Designing an antibody against a resolvase HTH domain-containing protein

The target is a resolvase HTH domain-containing protein from unclassified Candidatus Saccharibacteria.

Target sequence: MTIKKAIGRPPKVDMKTIYKLADALQHSSTVSDACRHANISRDTYYRYLNSEPVFKERMETAKANQYRLVSFMTLF

Starting antibody Fv, with heavy (H:) and light (L:) chains each numbered sequentially: VH: QVQLVQSGAEVKKPGSSVKVSCKASGGSSSNYLVSWVRQAPGQGLEWMGGIIPSLGKTNYAQKFQGRVTITADESTSTAYMELSSLRSEDTAVYYCARLELRPGGELKAYWGRGTLVTVSS VL: DIQMTQSPSTLSASVGDRVTITCRASEGINDNLAWYQQKPGKAPKLLIYKASTLLSGVPSRFSGSRSGTEFTLTISSLQPDDFATYYCQQYYGSSATFGGGTKVEIK

Structure prediction before any mutation:
């Protein structure tokens, strides 16, 4: 057999993984650090971001919370 | 509800430094900023600077750049403001203020009671 | 630094009056303006941010508006609890500037 063995399916992103990613991004972790915290690859993160609308919405919401806080940096 | 407890009043000599603490107690968010604002007797409010601890991001007013250092210890929920090379003009009440961004985008604001710092020879 | 010119410096009013306080920015700050209330011996309290957004728990008689670089705090019907000093603050960019304050006194 000369056919290259297919790489197995990436780990399923479950709700615990989503919560870990969102929490890290809300606290201003980079995508790389968030992925490390949630024990998934950056490639898996972007694949889900591009194919899973609910995943995308949750990640964008977490990042937007960070942006909202920075926009108040000098308030007070 | 969050309460901010500031360190006690201080009397300092010109040329010295002061470090004021601001401890958050009660339920708290990890998504927050702390600002420092001072008020000289009978005068208005003056922004000094602030910190977003989760980002390690600080901003300082130009007037205080080089004399002020703002830090935070998230393990104790305490922010610090250190002002060096004190002058009599630095006599003021120093307030910490905390802004929390809650889930759903709601903002909550809290203030310390203030710390009187008196600078006299 | 962006200067905030607040007027009037003192205002005498009665309970039930409509009160208007104005701040003008020396340059464009978009809607990055906040309003604070301070009572003697107390810390300031944030009322309004983004020019017109009330903080949760702030009474609806408080409102804010913007016209260019001019910003207005309005108290629609003054209550006894509203006698205080009010400050505006710009938070545009990397620093902040407060207005000089408006003391609202009982007539």
């Amino acid at each position: 057999m000369t056919i290259k063995k297919a790489i197995g399916r990436p780990p399923k992103v479950d709700m615990k993984t989503i919560y870990k990613l969102a929490d890290a991004l809300q606290h201003s972790s980079t995508v790389s650090d968030a992925c490390r915290h949630a024990n998934i690859s950056r490639d898996t993160y972007y694949r889900y971001l591009n194919s899973e609308p609910v995943f995308k919405e949750r990640m964008e919401t977490a990042k937007a919370n960070q942006y909202r806080l920075v926009s108040f940096m000098t308030l007070f | 509800q969050v309460q901010l407890v500031q360190s006690g009043a201080e009397v300092k000599k010109p040329g010295s430094s002061v470090k004021v603490s601001c401890k958050a107690s009660g339920g708290s968010s990890s998504n927050y900023l702390v600002s420092w604002v001072r008020q000289a007797p009978g005068q208005g409010l003056e922004w000094m600077g602030g910190i977003i601890p989760s980002l390690g991001k600080t901003n300082y007013a130009q007037k205080f750049q080089g004399r002020v250092t703002i830090t935070a210890d998230e393990s104790t929920s305490t922010a610090y403001m250190e002002l060096s090379s004190l002058r009599s003009e630095d006599t003021a009440v120093y307030y910490c203020a905390r802004l929390e961004l809650r889930p759903g985008g709601e903002l909550k604001a809290y203030w310390g009671r203030g710390t009187l710092v008196t600078v006299s020879s | 630094d962006i200067q905030m010119t607040q007027s009037p410096s003192t205002l005498s009013a009665s309970v039930g009056d409509r009160v208007t306080i104005t701040c003008r920015a020396s340059e464009g700050i978009n809607d990055n303006l906040a309003w604070y209330q301070q009572k003697p011996g107390k810390a300031p309290k944030l009322l309004i941010y983004k020019a017109s957004t009330l903080l949760s728990g702030v009474p609806s008689r408080f409102s804010g508006s913007r016209s260019g670089t001019e910003f207005t705090l309005t108290i629609s019907s003054l209550q006894p609890d509203d006698f205080a000093t009010y400050y505006c603050q710009q938070y545009y960019g990397s620093s902040a500037t407060f207005g000089g304050g408006t003391k609202v006194e009982i007539k």

Nothing was tested in a laboratory: all structures and effects on binding are a model's predictions.

What happens with leucine in place of H:Asn31, in CDR-H1? Predicted affinity increases. Asparagine touched only the target's Gln26, while leucine also reaches Asn65, Gln66 and Leu69, probably burying more nonpolar surface. Elsewhere, H:Pro103 gains contact with Gln26 and a backbone hydrogen bond to Asn65, and H:Ser54 leaves His27. This variant becomes the incumbent, the design that later mutations build on.

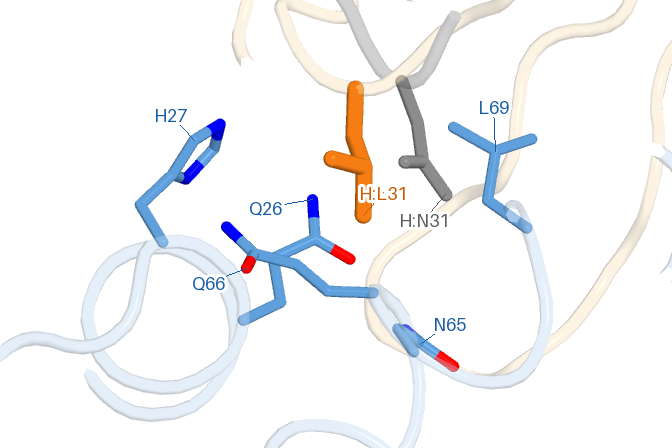
Leucine in place of H:Asn31 near Gln26, His27, Asn65, Gln66 and Leu69, with the old side chain gray, the new one orange and target residues blue. The close-ups each come from a single predicted structure, whose polar contacts are dashed; the text follows the consensus of the predictions, so the two can differ.

How does the design fare with tryptophan in place of H:Ser35 and asparagine in place of H:Leu101? It ranks far worse, and the model cannot place it reliably. The serine, in CDR-H1, touched Phe76 and hydrogen-bonded to the Leu75 backbone. The leucine, in CDR-H3, lay against Asn65, Arg68 and Leu69. Crowding by tryptophan, loss of nonpolar contact, or both could be responsible.

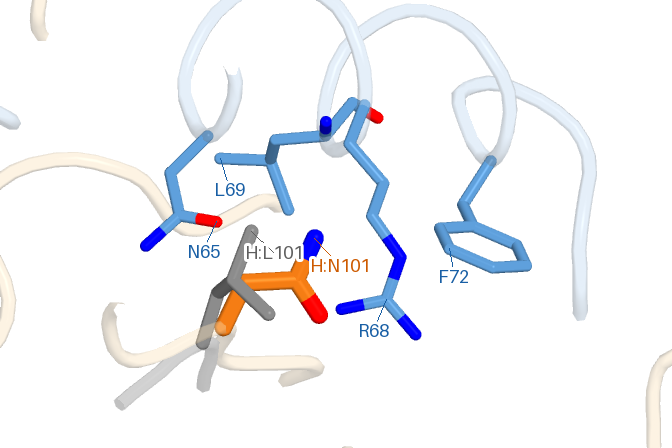
Asparagine in place of H:Leu101, overlaid on the earlier pose, with Asn65, Arg68, Leu69 and Phe72.

What about histidine in place of H:Arg102, in CDR-H3? The ranking is essentially unchanged, so the incumbent stays. Both residues hydrogen-bond to Asn65 through their backbone, which may be why the side chain matters little. The neighbouring H:Pro103 loses its own bond to Asn65 without evident cost.

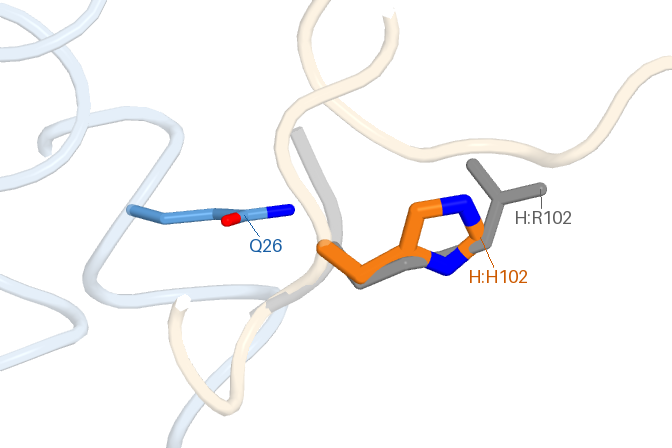
Histidine in place of H:Arg102, with the target's Gln26.

What comes of tyrosine in place of H:Leu99 together with aspartate in place of H:Leu101? The variant is far less likely to bind, by the model, and has no dependable pose. These CDR-H3 leucines covered Phe72 and Phe76, and Asn65, Arg68 and Leu69, respectively. Tyrosine adds bulk and aspartate puts charge beside a hydrophobic residue, but their effects cannot be separated.

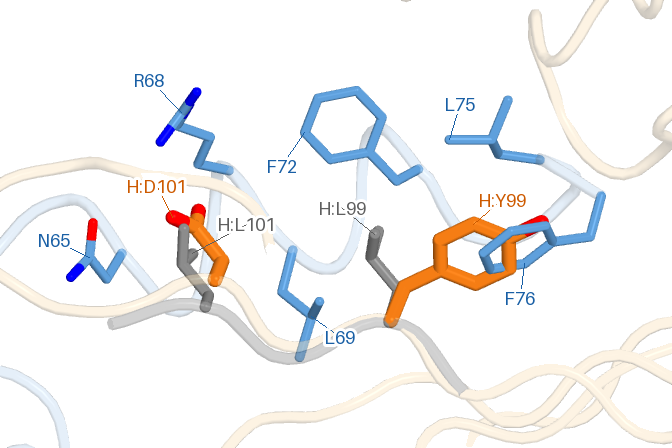
Tyrosine in place of H:Leu99 and aspartate in place of H:Leu101, overlaid on the earlier pose, with Asn65, Arg68, Leu69, Phe72, Leu75 and Phe76.

And serine in place of H:Leu101, on its own? Predicted affinity decreases, and the pose becomes uncertain. Serine is probably too short and polar to cover Leu69 and the carbon-rich stems of Asn65 and Arg68 as leucine did.

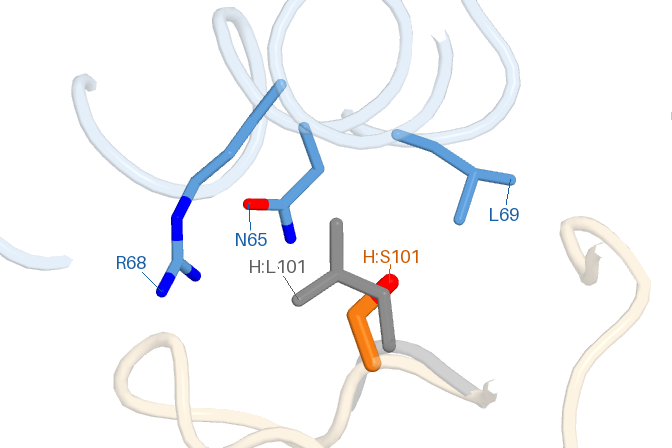
Serine in place of H:Leu101, overlaid on the earlier pose, with Asn65, Arg68 and Leu69.

What is the effect of aspartate in place of L:Asn30, in CDR-L1? The variant ranks about level with the incumbent and is not kept. Neither residue makes lasting contact with the target, so the added charge presumably has little to act on. The hydrogen bond from H:Ser35 to the Leu75 backbone disappears, with no apparent penalty.

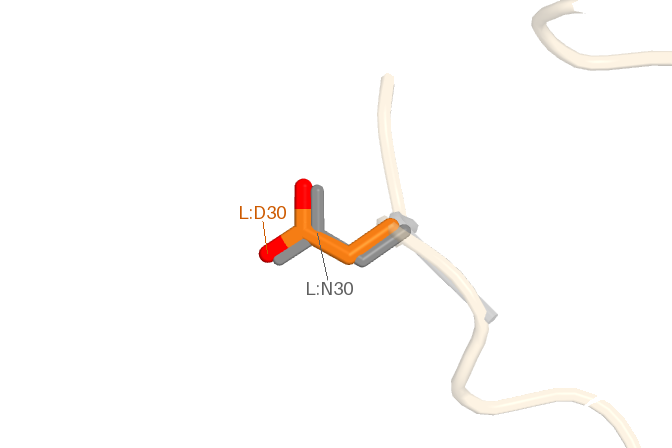
Aspartate in place of L:Asn30, with no target residue near enough to draw.

How does serine in place of H:Tyr32, in CDR-H1, compare? It ranks lower. Both residues merely graze Leu69, so direct contact does not explain the drop. Nearby, H:Leu33 trades Phe76 for Met73, and H:Leu55 picks up Gln66. The tyrosine ring may help support its own loop.

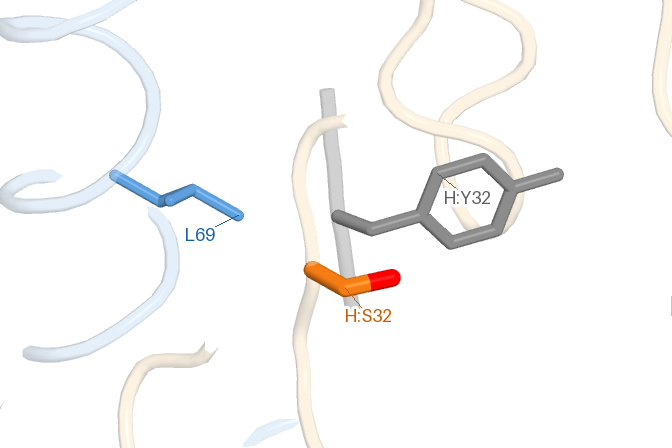
Serine in place of H:Tyr32, with the target's Leu69.

What follows from tryptophan in place of H:Leu99? Predicted affinity decreases sharply, and no reliable pose emerges. Leucine fitted against the rings of Phe72 and Phe76. Tryptophan is also hydrophobic, but its rigid double ring probably needs more room than this site offers.

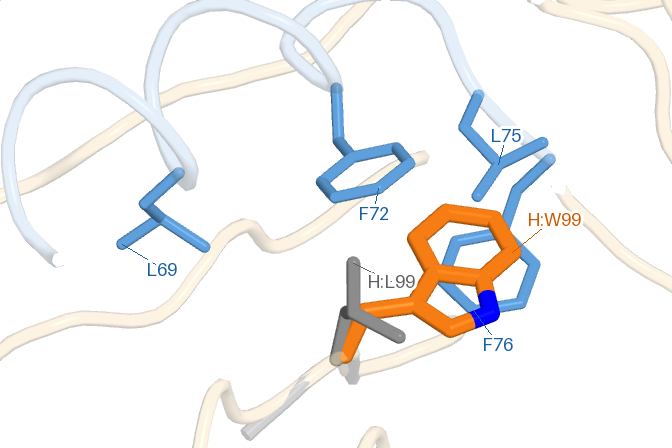
Tryptophan in place of H:Leu99, overlaid on the earlier pose, with Leu69, Phe72, Leu75 and Phe76.

What does arginine in place of L:Tyr91, in CDR-L3, do? This variant ranks far lower, with its placement unresolved. Tyrosine rested against Phe72, Thr74 and Leu75, and its backbone hydrogen-bonded to Thr74. A flexible, charged side chain is likely a poor substitute for a flat ring on this largely nonpolar patch.

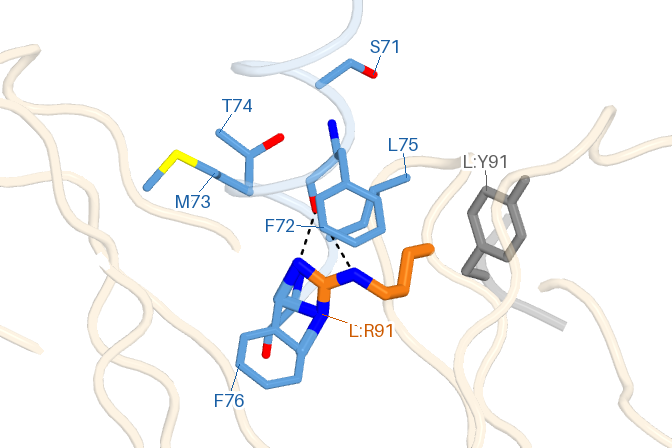
Arginine in place of L:Tyr91, with target residues Ser71 through Phe76.

How about aspartate in place of H:Gly105, in CDR-H3? By the model, the design is less likely to bind, and its pose is doubtful. Glycine made a backbone hydrogen bond to Arg68. Aspartate could in principle pair with that arginine, but the loop may need glycine's small size or backbone freedom to make the approach.

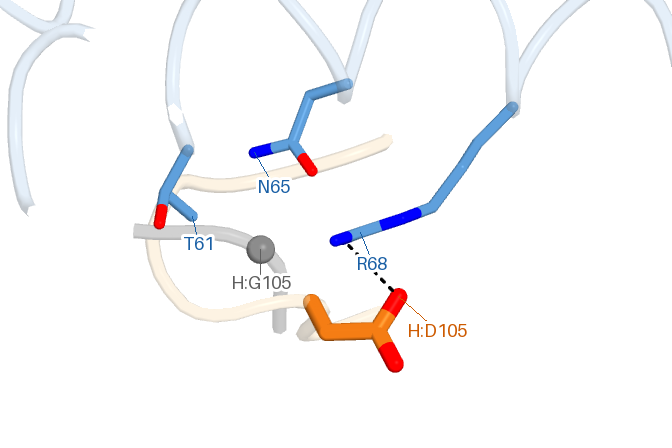
Aspartate in place of H:Gly105, with Thr61, Asn65 and Arg68.

What happens with glutamine in place of H:Leu99? The result ranks far worse and lacks a trustworthy pose. Glutamine is close to leucine in size, but would bring a polar amide up against Phe72 and Phe76. Together with the tryptophan result, this suggests that the site selects for both shape and nonpolar character.

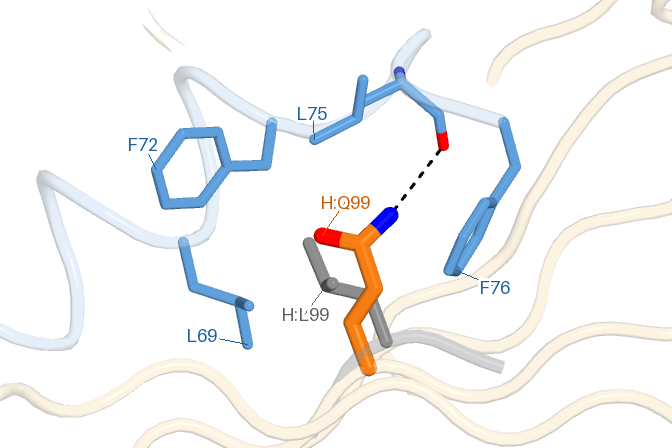
Glutamine in place of H:Leu99, with Leu69, Phe72, Leu75 and Phe76.

What if phenylalanine in place of H:Ser30 accompanies aspartate in place of H:Gly105? Predicted affinity decreases steeply, and the model settles on no clear pose. Phenylalanine cannot make the CDR-H1 serine's hydrogen bond to His27, and aspartate again replaces the glycine that bonded to Arg68. The drop exceeds that for aspartate alone, suggesting that phenylalanine adds a cost, at least in this pairing.

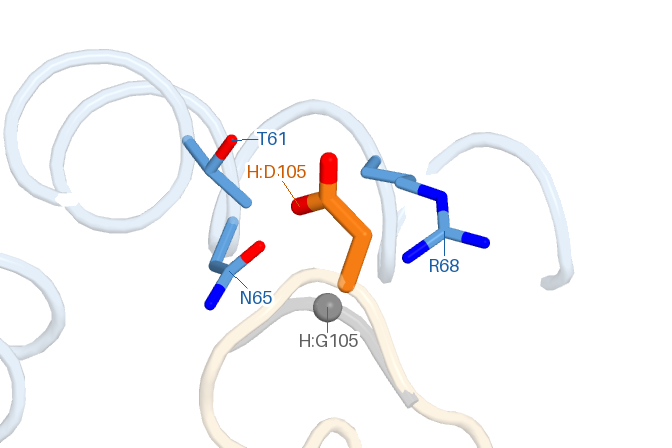
Aspartate in place of H:Gly105, overlaid on the earlier pose, with Thr61, Asn65 and Arg68.

How does methionine in place of H:Leu101 fare? It ranks higher and becomes the incumbent. Methionine touches Asn65, Arg68 and Leu69 just as leucine did, so the contacts alone do not explain the gain. Its flexible, nonpolar chain may follow the helix surface more closely, supplying the cover that serine probably lacked. Meanwhile, H:Leu33 moves from Leu69, Phe72 and Phe76 to Met73, and H:Leu55 meets Gln66.

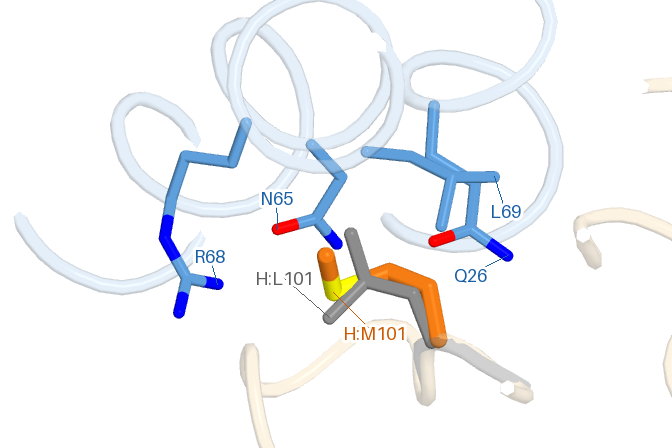
Methionine in place of H:Leu101, with Gln26, Asn65, Arg68 and Leu69.

What is the result of valine in place of H:Arg98, at the base of CDR-H3? The model finds binding far less likely and offers no firm pose. Arginine only brushed Phe76, too little to account for the loss. An arginine here often braces the loop in antibodies, so the damage may be indirect.

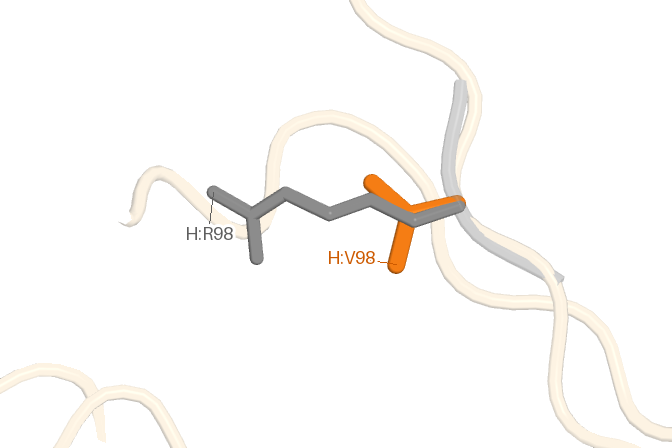
Valine in place of H:Arg98, overlaid on the earlier pose, with no target residue near enough to draw.

What about valine in place of H:Leu31 with phenylalanine in place of H:Leu99? The pair ranks far worse, leaving the binding mode uncertain. H:Leu31 spanned Gln26, Asn65, Gln66 and Leu69, which the shorter valine may not manage. H:Leu99 met Leu69, Phe72 and Phe76, where a ring may be too bulky. Both mutations preserve hydrophobicity, which points to fit, though neither can be singled out.

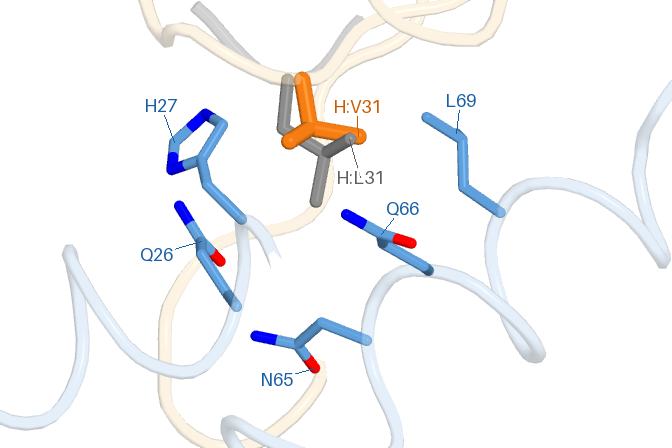
Valine in place of H:Leu31, overlaid on the earlier pose, with Gln26, His27, Asn65, Gln66 and Leu69.

How does the design respond to aspartate in place of L:Tyr91? Predicted affinity decreases greatly. Aspartate hydrogen-bonds to Ser71 and touches Met73, but tyrosine's contacts with Phe72, Thr74 and Leu75 are gone. H:Ser35 and H:Leu99 also lose Phe76, and H:Asn59 loses Met73, although H:Leu33 regains Phe72. With either charge ranking far lower here, the ring's packing seems worth more than new polar bonds.

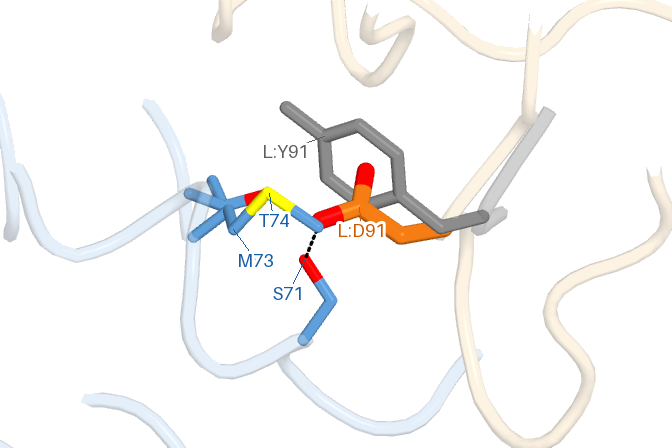
Aspartate in place of L:Tyr91, with the old binder overlaid on the new pose, near Ser71, Met73 and Thr74.

What does glutamate in place of H:Ala97, at the start of CDR-H3, bring? A far lower ranking, with no convincing pose. Alanine's methyl group lay against Phe76, in a pocket between the two chains. Glutamate would probably crowd that ring and bury a charge beside it.

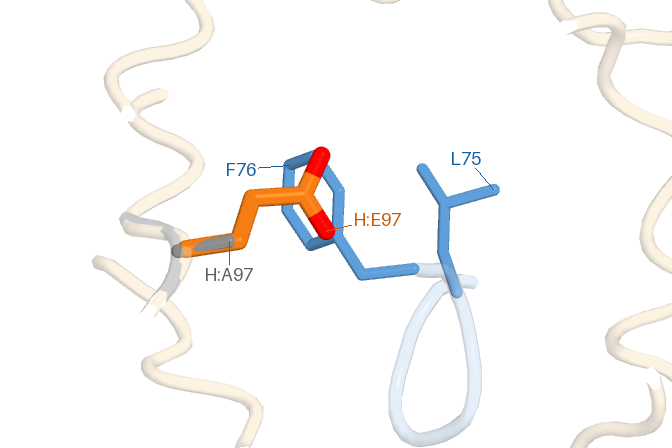
Glutamate in place of H:Ala97, overlaid on the earlier pose, with Leu75 and Phe76.

What happens with alanine in place of H:Ser35 and threonine in place of H:Pro103? The variant is more likely to bind, by the model, and becomes the incumbent. Alanine keeps the Phe76 contact but gives up the hydrogen bond to Leu75. Threonine, in CDR-H3, keeps proline's contacts with Tyr19, Ala22 and Asp23 and its backbone bond to Asn65, but loses Gln26. H:Leu33 returns from Met73 to Leu69, Phe72 and Phe76. A less polar pocket or a more pliable loop could explain the gain, but neither mutation was tried alone.

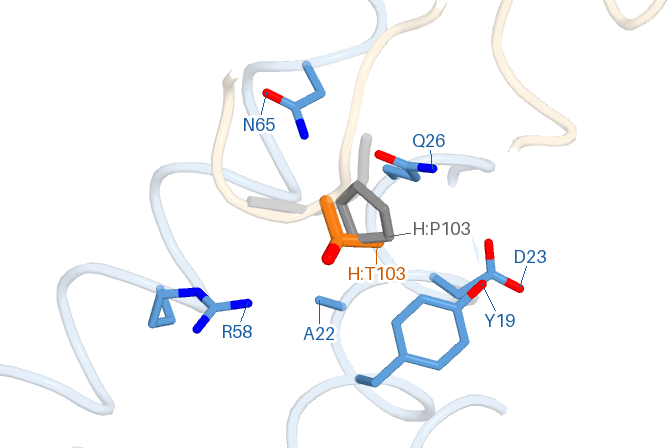
Threonine in place of H:Pro103, with Tyr19, Ala22, Asp23, Gln26, Arg58 and Asn65.

The best design overall carries H:Leu31, H:Ala35, H:Met101 and H:Thr103. It ranks far higher than the starting antibody, and the model is moderately confident of its interface.

Final sequences: VH: QVQLVQSGAEVKKPGSSVKVSCKASGGSSSLYLVAWVRQAPGQGLEWMGGIIPSLGKTNYAQKFQGRVTITADESTSTAYMELSSLRSEDTAVYYCARLEMRTGGELKAYWGRGTLVTVSS VL: DIQMTQSPSTLSASVGDRVTITCRASEGINDNLAWYQQKPGKAPKLLIYKASTLLSGVPSRFSGSRSGTEFTLTISSLQPDDFATYYCQQYYGSSATFGGGTKVEIK

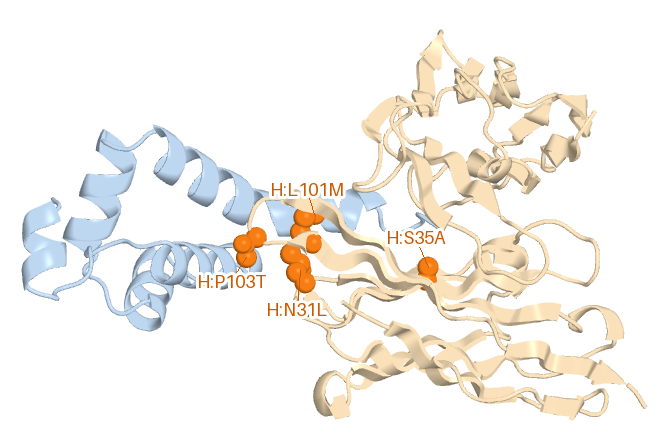
The whole final complex, with the target pale blue, the binder pale orange and side chains that differ from the start as orange spheres.

So what does this target want from a binder? The predictions favor a close, largely nonpolar fit around the end of its sequence, Phe72 to Phe76. Phe76 sits between the antibody chains, among the small H:Ala35 and H:Ala97, the aliphatic H:Leu33 and H:Leu99, and framework residues including H:Val37, H:Trp47, H:Trp111, L:Leu46 and L:Phe98. L:Tyr36 and L:Gln89 hydrogen-bond to its backbone, while the ring of L:Tyr91 covers Phe72, Thr74 and Leu75.

Along the helix from Asn65 to Leu69, the model prefers nonpolar side chains with reach, namely H:Leu31 and H:Met101. CDR-H3 adds backbone hydrogen bonds to Asn65 and Arg68, and H:Ser30 bonds to His27. H:Gly105, H:Tyr32 and H:Arg98 appear worth keeping, perhaps for loop shape, whereas H:Arg102 and L:Asn30 tolerate the mutations tried.

The predictions argue against charge at H:Ala97 or L:Tyr91, a bulky or polar replacement for H:Leu99, and a short polar side chain at H:Met101. They give little reason to trade close packing for an extra hydrogen bond.